The surface this binder covers is mostly β-sheet, a patch of leucines bordered by glycine-containing loops and charged side chains, with a helix to one side. It belongs to a ubiquitin-like domain-containing protein from Petrosaviidae. Every structure and binding effect described here is computed, and none is measured.

The target sequence: MLVQKRKDGGDHGEKEVIQVRVSTGSKWHDISIGATSTFGELKMLLSLVTGLEPREQRLLFKGKEREDSDHLHMVGVKNTDKVLLLEDPAIKERKLRALRNQVLGTPCHTIKV

The starting design, a 71-residue minibinder: SARRRLRRLIRRARAAGDVEAYNMARNIWIVFFGEDGSDASDYDERALRMYLRKAEDVFEKNQRLKALLAQ

Folding the sequences together gives this model.
Amino acid sequence: MLVQKRKDGGDHGEKEVIQVRVSTGSKWHDISIGATSTFGELKMLLSLVTGLEPREQRLLFKGKEREDSDHLHMVGVKNTDKVLLLEDPAIKERKLRALRNQVLGTPCHTIKV
Amino acid sequence: SARRRLRRLIRRARAAGDVEAYNMARNIWIVFFGEDGSDASDYDERALRMYLRKAEDVFEKNQRLKALLAQ
């Protein structure tokens, strides 16, 4: 045994990996991530699974939205804990408006006939 | 309340056989209130309303699609 004081009683501290269960709507995804990682880093992993860029993602844990700089362990995320992901509605709406304007354009046809 | 609306959505989606809306609403419930609803005392009500609206939108969309396909 080399170094004491490590909480080596069960965990390697630095390399502890947990599974976070993330709902992306109707489904769950099990994401392996370091226990001391941030929600921003979790979003990076989720982008590979969901195709949503991190800035398009909103993450919620224990009823509260978490910021990218929040650390999983500091807000109490443990192995197999559940997180909710949702696509940012403001970004989605902005994309839809921009697409509608490009395709349909103007003019407005309020004067029929 | 938003909690009551979410419970109603869960029941309606289940009764309609809408697995997508049911799972979405159920997953929101779990993250806000825990599986048995015991975790409820400190949550972001504004966030709940936002996610609830999204799940309601999914349910309403699926209801509309079912009606269109029945024609």

The binder meets the target with its second and third helices and the loop between them. Mutations are always in the binder, and each mutant is built from and compared with the incumbent, the best design so far.

We begin with N23D, I28K and E35V. N23 rests on target S26, I28 lies against target L84, and E35 grazes target K82. The predicted effect on binding is strongly unfavorable. No reliable pose emerges, though a lysine beside a leucine could plausibly be costly.

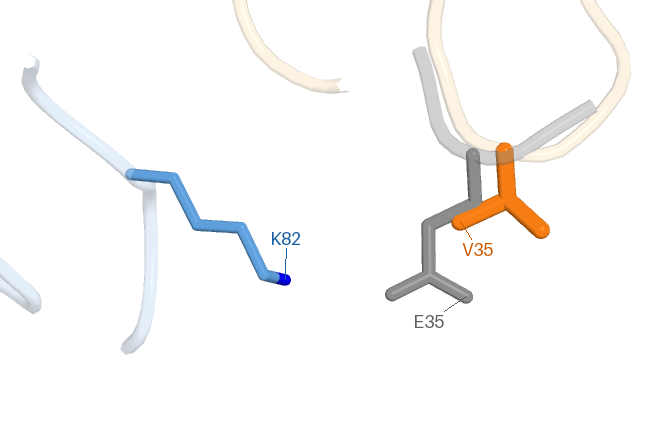
E35V near target K82, overlaid on the earlier design's pose, with the old side chain gray, the new one orange and target residues blue. The close-ups each come from a single predicted structure, whose polar contacts are dashed; the text goes by what most predictions agree on, which may be fewer bonds.

Next come V31I and Y51W. V31 nestles among target L60, F61, K82, V83 and L84, with a backbone hydrogen bond to target G63, while Y51 covers target L60, L84 and L86. The binder is expected to lose affinity relative to the incumbent. Its placement becomes uncertain, so perhaps the larger pair fits poorly in this background.

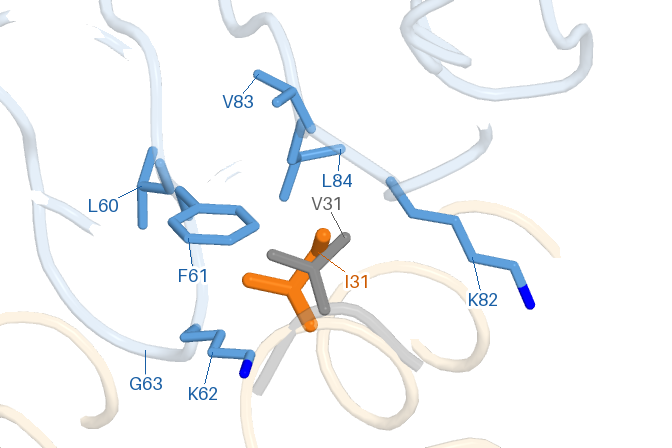
V31I among target L60, F61, G63, V83 and L84.

Another mutant combines F32M, D42N and K54V. F32 sits on target L60 and G63, D42 forms a salt bridge with target K64, and K54 brushes target L86 and K92. The computed verdict is strongly stabilizing for binding, and this becomes the incumbent. M32 keeps the same partners, N42 loses the bridge, V54 settles onto target L86, and Y51 gains a hydrogen bond to the backbone of target R58. A nonpolar side chain may suit that leucine better than lysine does, but the three mutations share the credit.

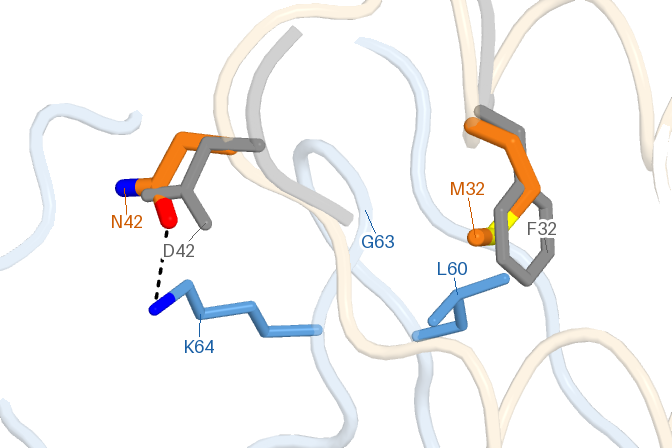
F32M and D42N with target L60, G63 and K64.

On this background, V31I and Y51W are joined by V58F. V31 and Y51 still lie on the target's leucine patch, and V58 has no lasting contact. The modelled interaction is greatly weakened. There is no dependable pose to show why.

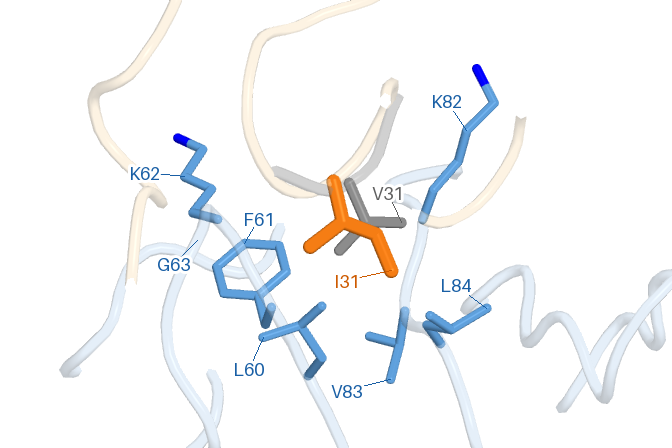
V31I overlaid on the earlier design's pose, near target L60, F61, G63 and L84.

V58F is then paired with K61E, at two helix 3 positions that make no steady contact with the target. The predicted call is neutral, and the incumbent stays. Neither new side chain engages the target, which suggests that V58F alone does not explain the previous loss.

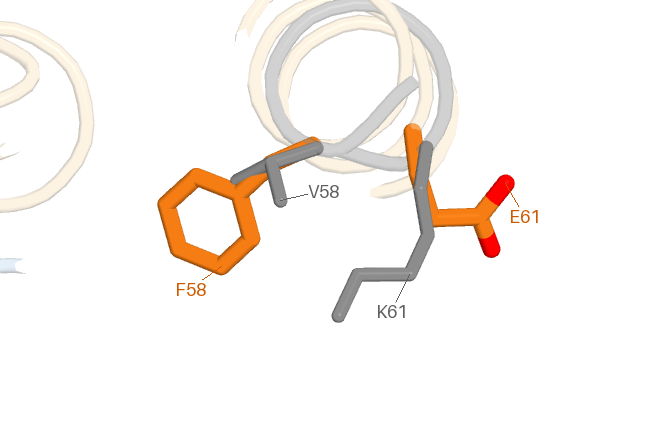
K61E and V58F, with no target residue close enough to draw.

N42D and V54A follow. N42 only skims target K62 and K64, and V54 leans on target L86. The binder is predicted to gain affinity, and both mutations are carried forward. D42 restores the salt bridge with target K64, while A54 still reaches target L86. The recovered charge pair is a likely contributor, although the smaller residue at 54 may also help.

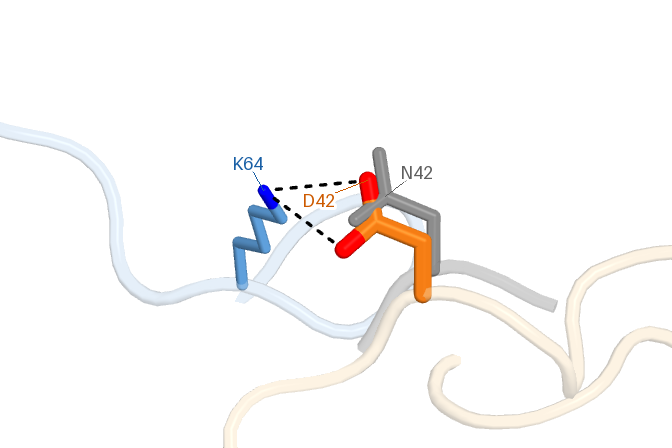
N42D beside target K64.

Now take V31L, D42Q and Y43L. V31 occupies the middle of the patch, D42 pairs with target K64, and Y43 lies over target G63. The computed verdict is strongly destabilizing, with no convincing pose. Glutamine cannot supply the negative charge, and the two leucines may be the wrong shapes for their sites.

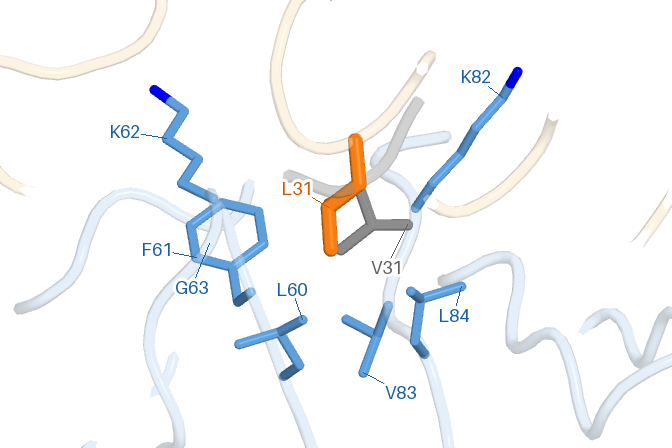
V31L among target L60, F61, G63, V83 and L84.

The next mutant carries V31I, M32F, Y51W and L68A. V31 and M32 both touch target L60 and G63. Y51 covers the leucines and hydrogen-bonds to the backbone of target R58 and L60, while L68 has no steady contact. The modelled interaction is strengthened, making this the incumbent.

I31 keeps the backbone bond to target G63 and packs against target L60, F61, V83 and L84, and F32 takes over methionine's contacts. W51 spreads across target R58, L60, L86 and P89 and hydrogen-bonds to target E65, as suits a broad ring with a polar NH. Helix 2 adjusts too: E20 pairs with target K92, M24 moves from target G25 to L86, and N27 reaches target L84 while losing its hydrogen bond to target W28.

This design differs from the earlier V31I/Y51W double mutant only by its alanines at 54 and 68. One or both evidently change how the pair fares. Position 54, about a helical turn from the tryptophan, may be making room for it.

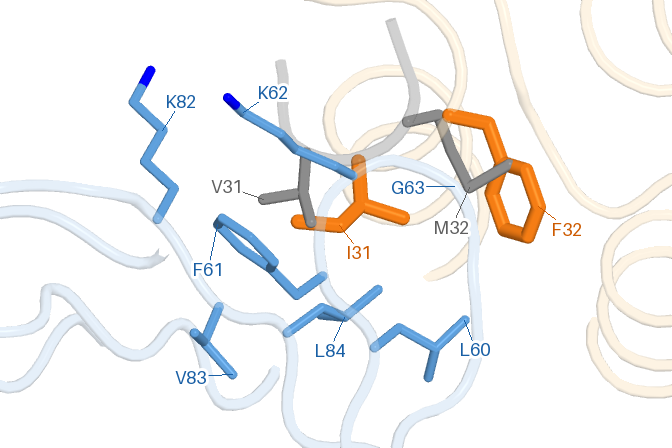
V31I and M32F with target L60, F61, G63, V83 and L84.

From here we try N27D, I28T, F32Y and E35K. N27 hydrogen-bonds to target S23 and the backbone of target G25, I28 grazes target L84 and L86, F32 sits on target L60 and G63, and E35 now pairs with target K82. The predicted call is strongly unfavorable, and the pose is unresolved. Possible causes include a lysine facing another lysine and the loss of asparagine's hydrogen-bond donor.

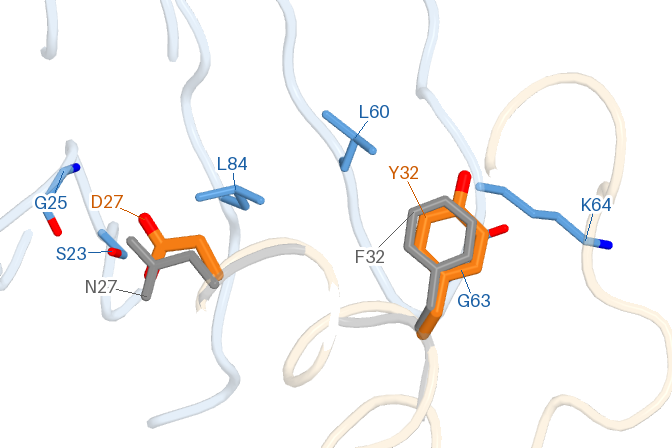
N27D and F32Y overlaid on the earlier design's pose, with target S23, G25, L60 and G63.

Then come I31V, F32L and D44A. I31 and F32 flank target L60, while D44 touches target K64 and bonds backbone to backbone with target G63. A large loss of affinity is expected. The model cannot place the binder with confidence. Valine served in earlier incumbents, but trimming these side chains together may leave the interface underfilled.

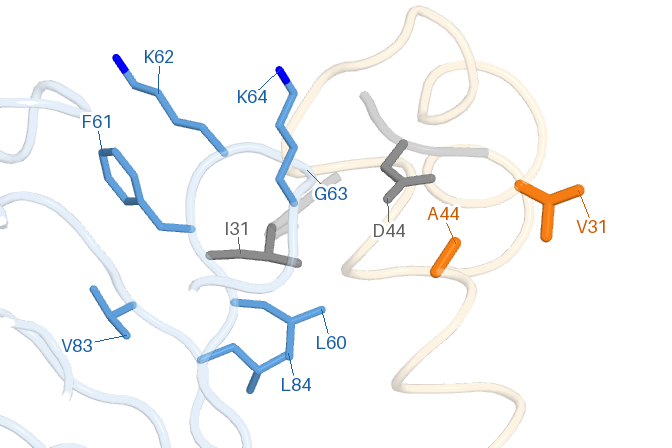
I31V and D44A overlaid on the earlier design's pose, with target L60, G63, K64 and L84.

Consider I30F, E35A, D57N and E60Q. I30 lightly touches target K82, E35 forms a salt bridge with it, and D57 and E60 have no steady partners. The computed verdict is destabilizing. F30 packs against the lysine, but A35 loses contact and positions 57 and 60 remain unengaged. The added packing may not repay the lost charge pair.

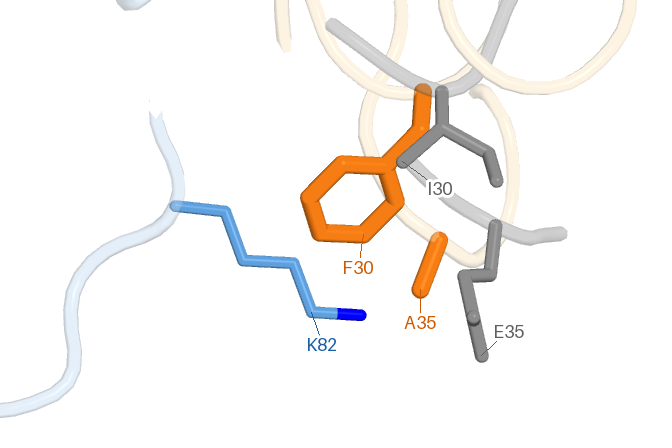
I30F and E35A around target K82.

E20M, Y43R, D44S and R64L arrive together. E20 pairs with target K92, Y43 and D44 meet target G63, and R64 makes no lasting contact. The modelled interaction is severely weakened, leaving no trustworthy pose. Removing acids and adding a loop arginine probably sits badly with the target's nearby lysines.

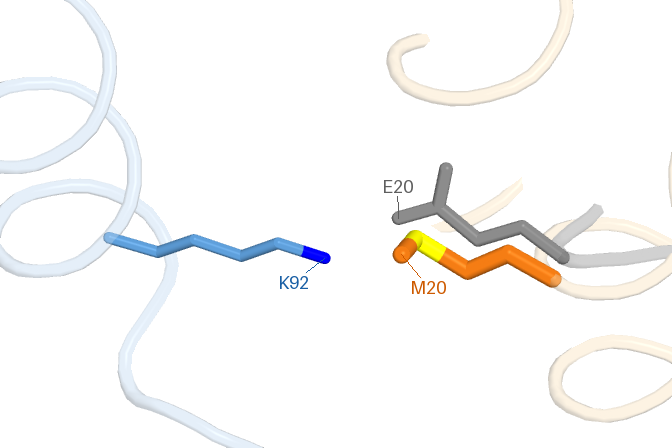
E20M overlaid on the earlier design's pose, near target K92.

Another combination is E20N, N23D and D57E. E20 holds the bridge to target K92, N23 rests on target S26, and D57 has no steady partner. The predicted effect is strongly unfavorable. N20 merely brushes target S26, D23 keeps that contact, and E57 stays unengaged. The lost bridge is the visible suspect, though N23D was also part of an earlier large loss.

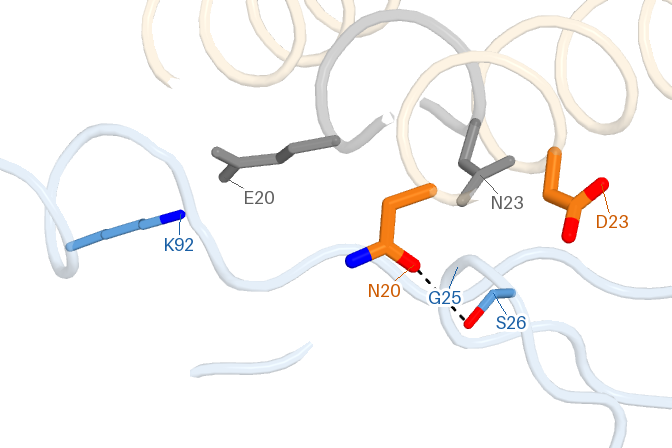
N23D and E20N with target G25, S26 and K92.

Next are F32H, E35M and E60S. F32 covers target L60 and G63, E35 pairs with target K82, and E60 makes no stable contact. Predicted affinity falls far below the incumbent's. No clear pose results, but a more polar ring against leucine and an uncharged residue at 35 could both contribute.

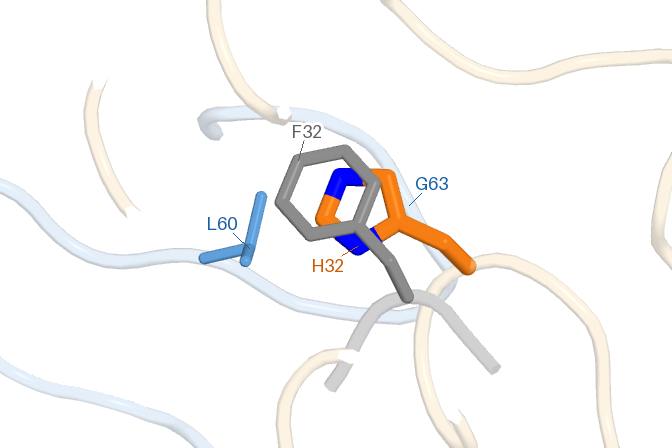
F32H beside target L60 and G63.

Y43H and V58S change the ring lying on target G63 and a valine with no steady target contact. The computed verdict is strongly destabilizing. H43 still lies on the glycine and S58 remains unengaged, yet the bridge from E20 to target K92 disappears. The local contacts do not explain so large a drop.

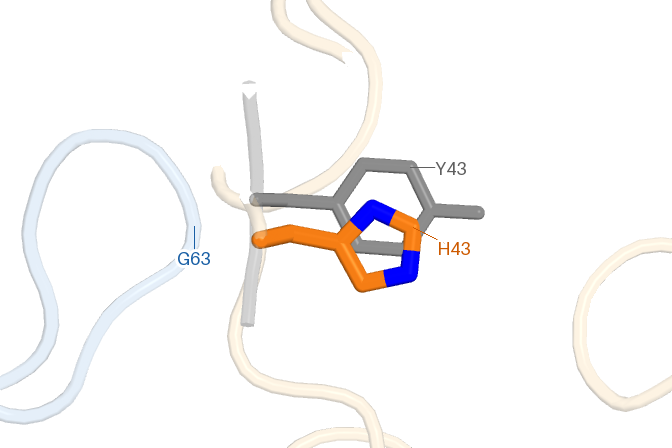
Y43H over target G63.

We turn to E20K, N27A and I31W. E20 pairs with target K92, N27 hydrogen-bonds to target S23 and G25, and I31 fills the center of the patch. The modelled interaction is much weakened, and the binder finds no settled position. Charge reversal, lost hydrogen bonds and an oversized ring are all plausible causes.

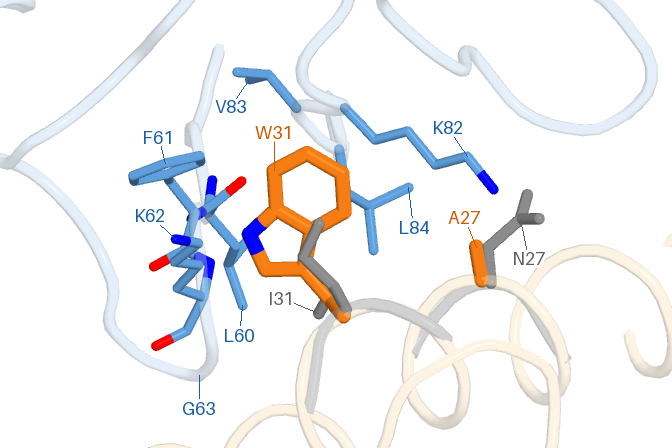
I31W and N27A overlaid on the earlier design's pose, with target L60, F61, G63 and L84.

I31L, F32L, Y43K and D57E make up another mutant. I31 and F32 pack against target L60, Y43 covers target G63, and D57 has no steady contact. The predicted call is strongly unfavorable, again without a reliable pose. Leucine branches farther from the backbone than valine or isoleucine and may fit poorly at 31, while K43 adds positive charge near target lysines.

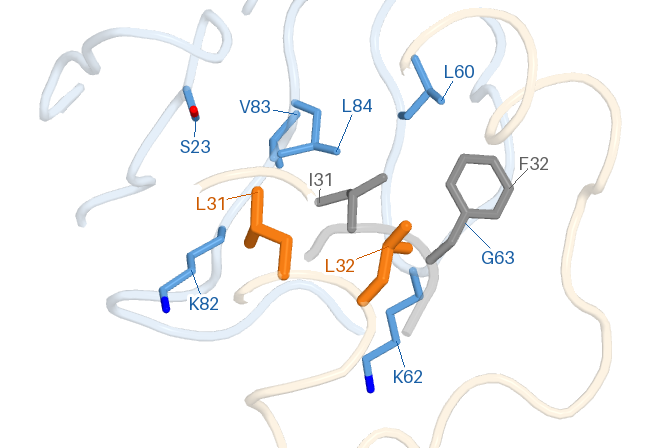
I31L and F32L with target L60, G63, V83 and L84.

The best design overall is therefore the incumbent established by V31I, M32F, Y51W and L68A: SARRRLRRLIRRARAAGDVEAYNMARNIWIIFFGEDGSDASDYDERALRMWLRAAEDVFEKNQRLKAALAQ

Its net changes from the start are V31I, Y51W, K54A and L68A. It is predicted to bind far better than the starting design, with a confidently modelled interface.

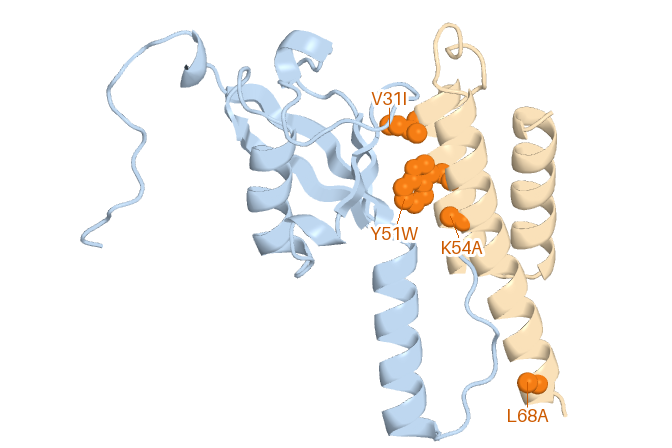
The final complex, with the target pale blue, the binder pale orange and side chains that differ from the start as orange spheres.

What does this target want? The predictions favor a closely fitted nonpolar center over target L60, L84 and L86: a β-branched residue at binder position 31, phenylalanine or methionine at 32, and an aromatic ring at 51. Isoleucine at 31 and tryptophan at 51 are favored only in the background with F32, A54 and A68. Around the center, the favored design keeps N27 bonded to target S23 and G25, Y43 over target G63, and backbone bonds from 31 and 44 to that glycine.

At the rim, the predictions favor acids facing lysines, with E20, E35 and D42 meeting target K92, K82 and K64. Binder K61 also pairs with target E93, though it was never varied in this background. Things to avoid include leucine or tryptophan at 31, polar rings at 32, replacing Y43, and neutralizing or reversing the acids at 20 and 35. Because every mutant changed several positions at once, these preferences are firmer as a pattern than for any single residue.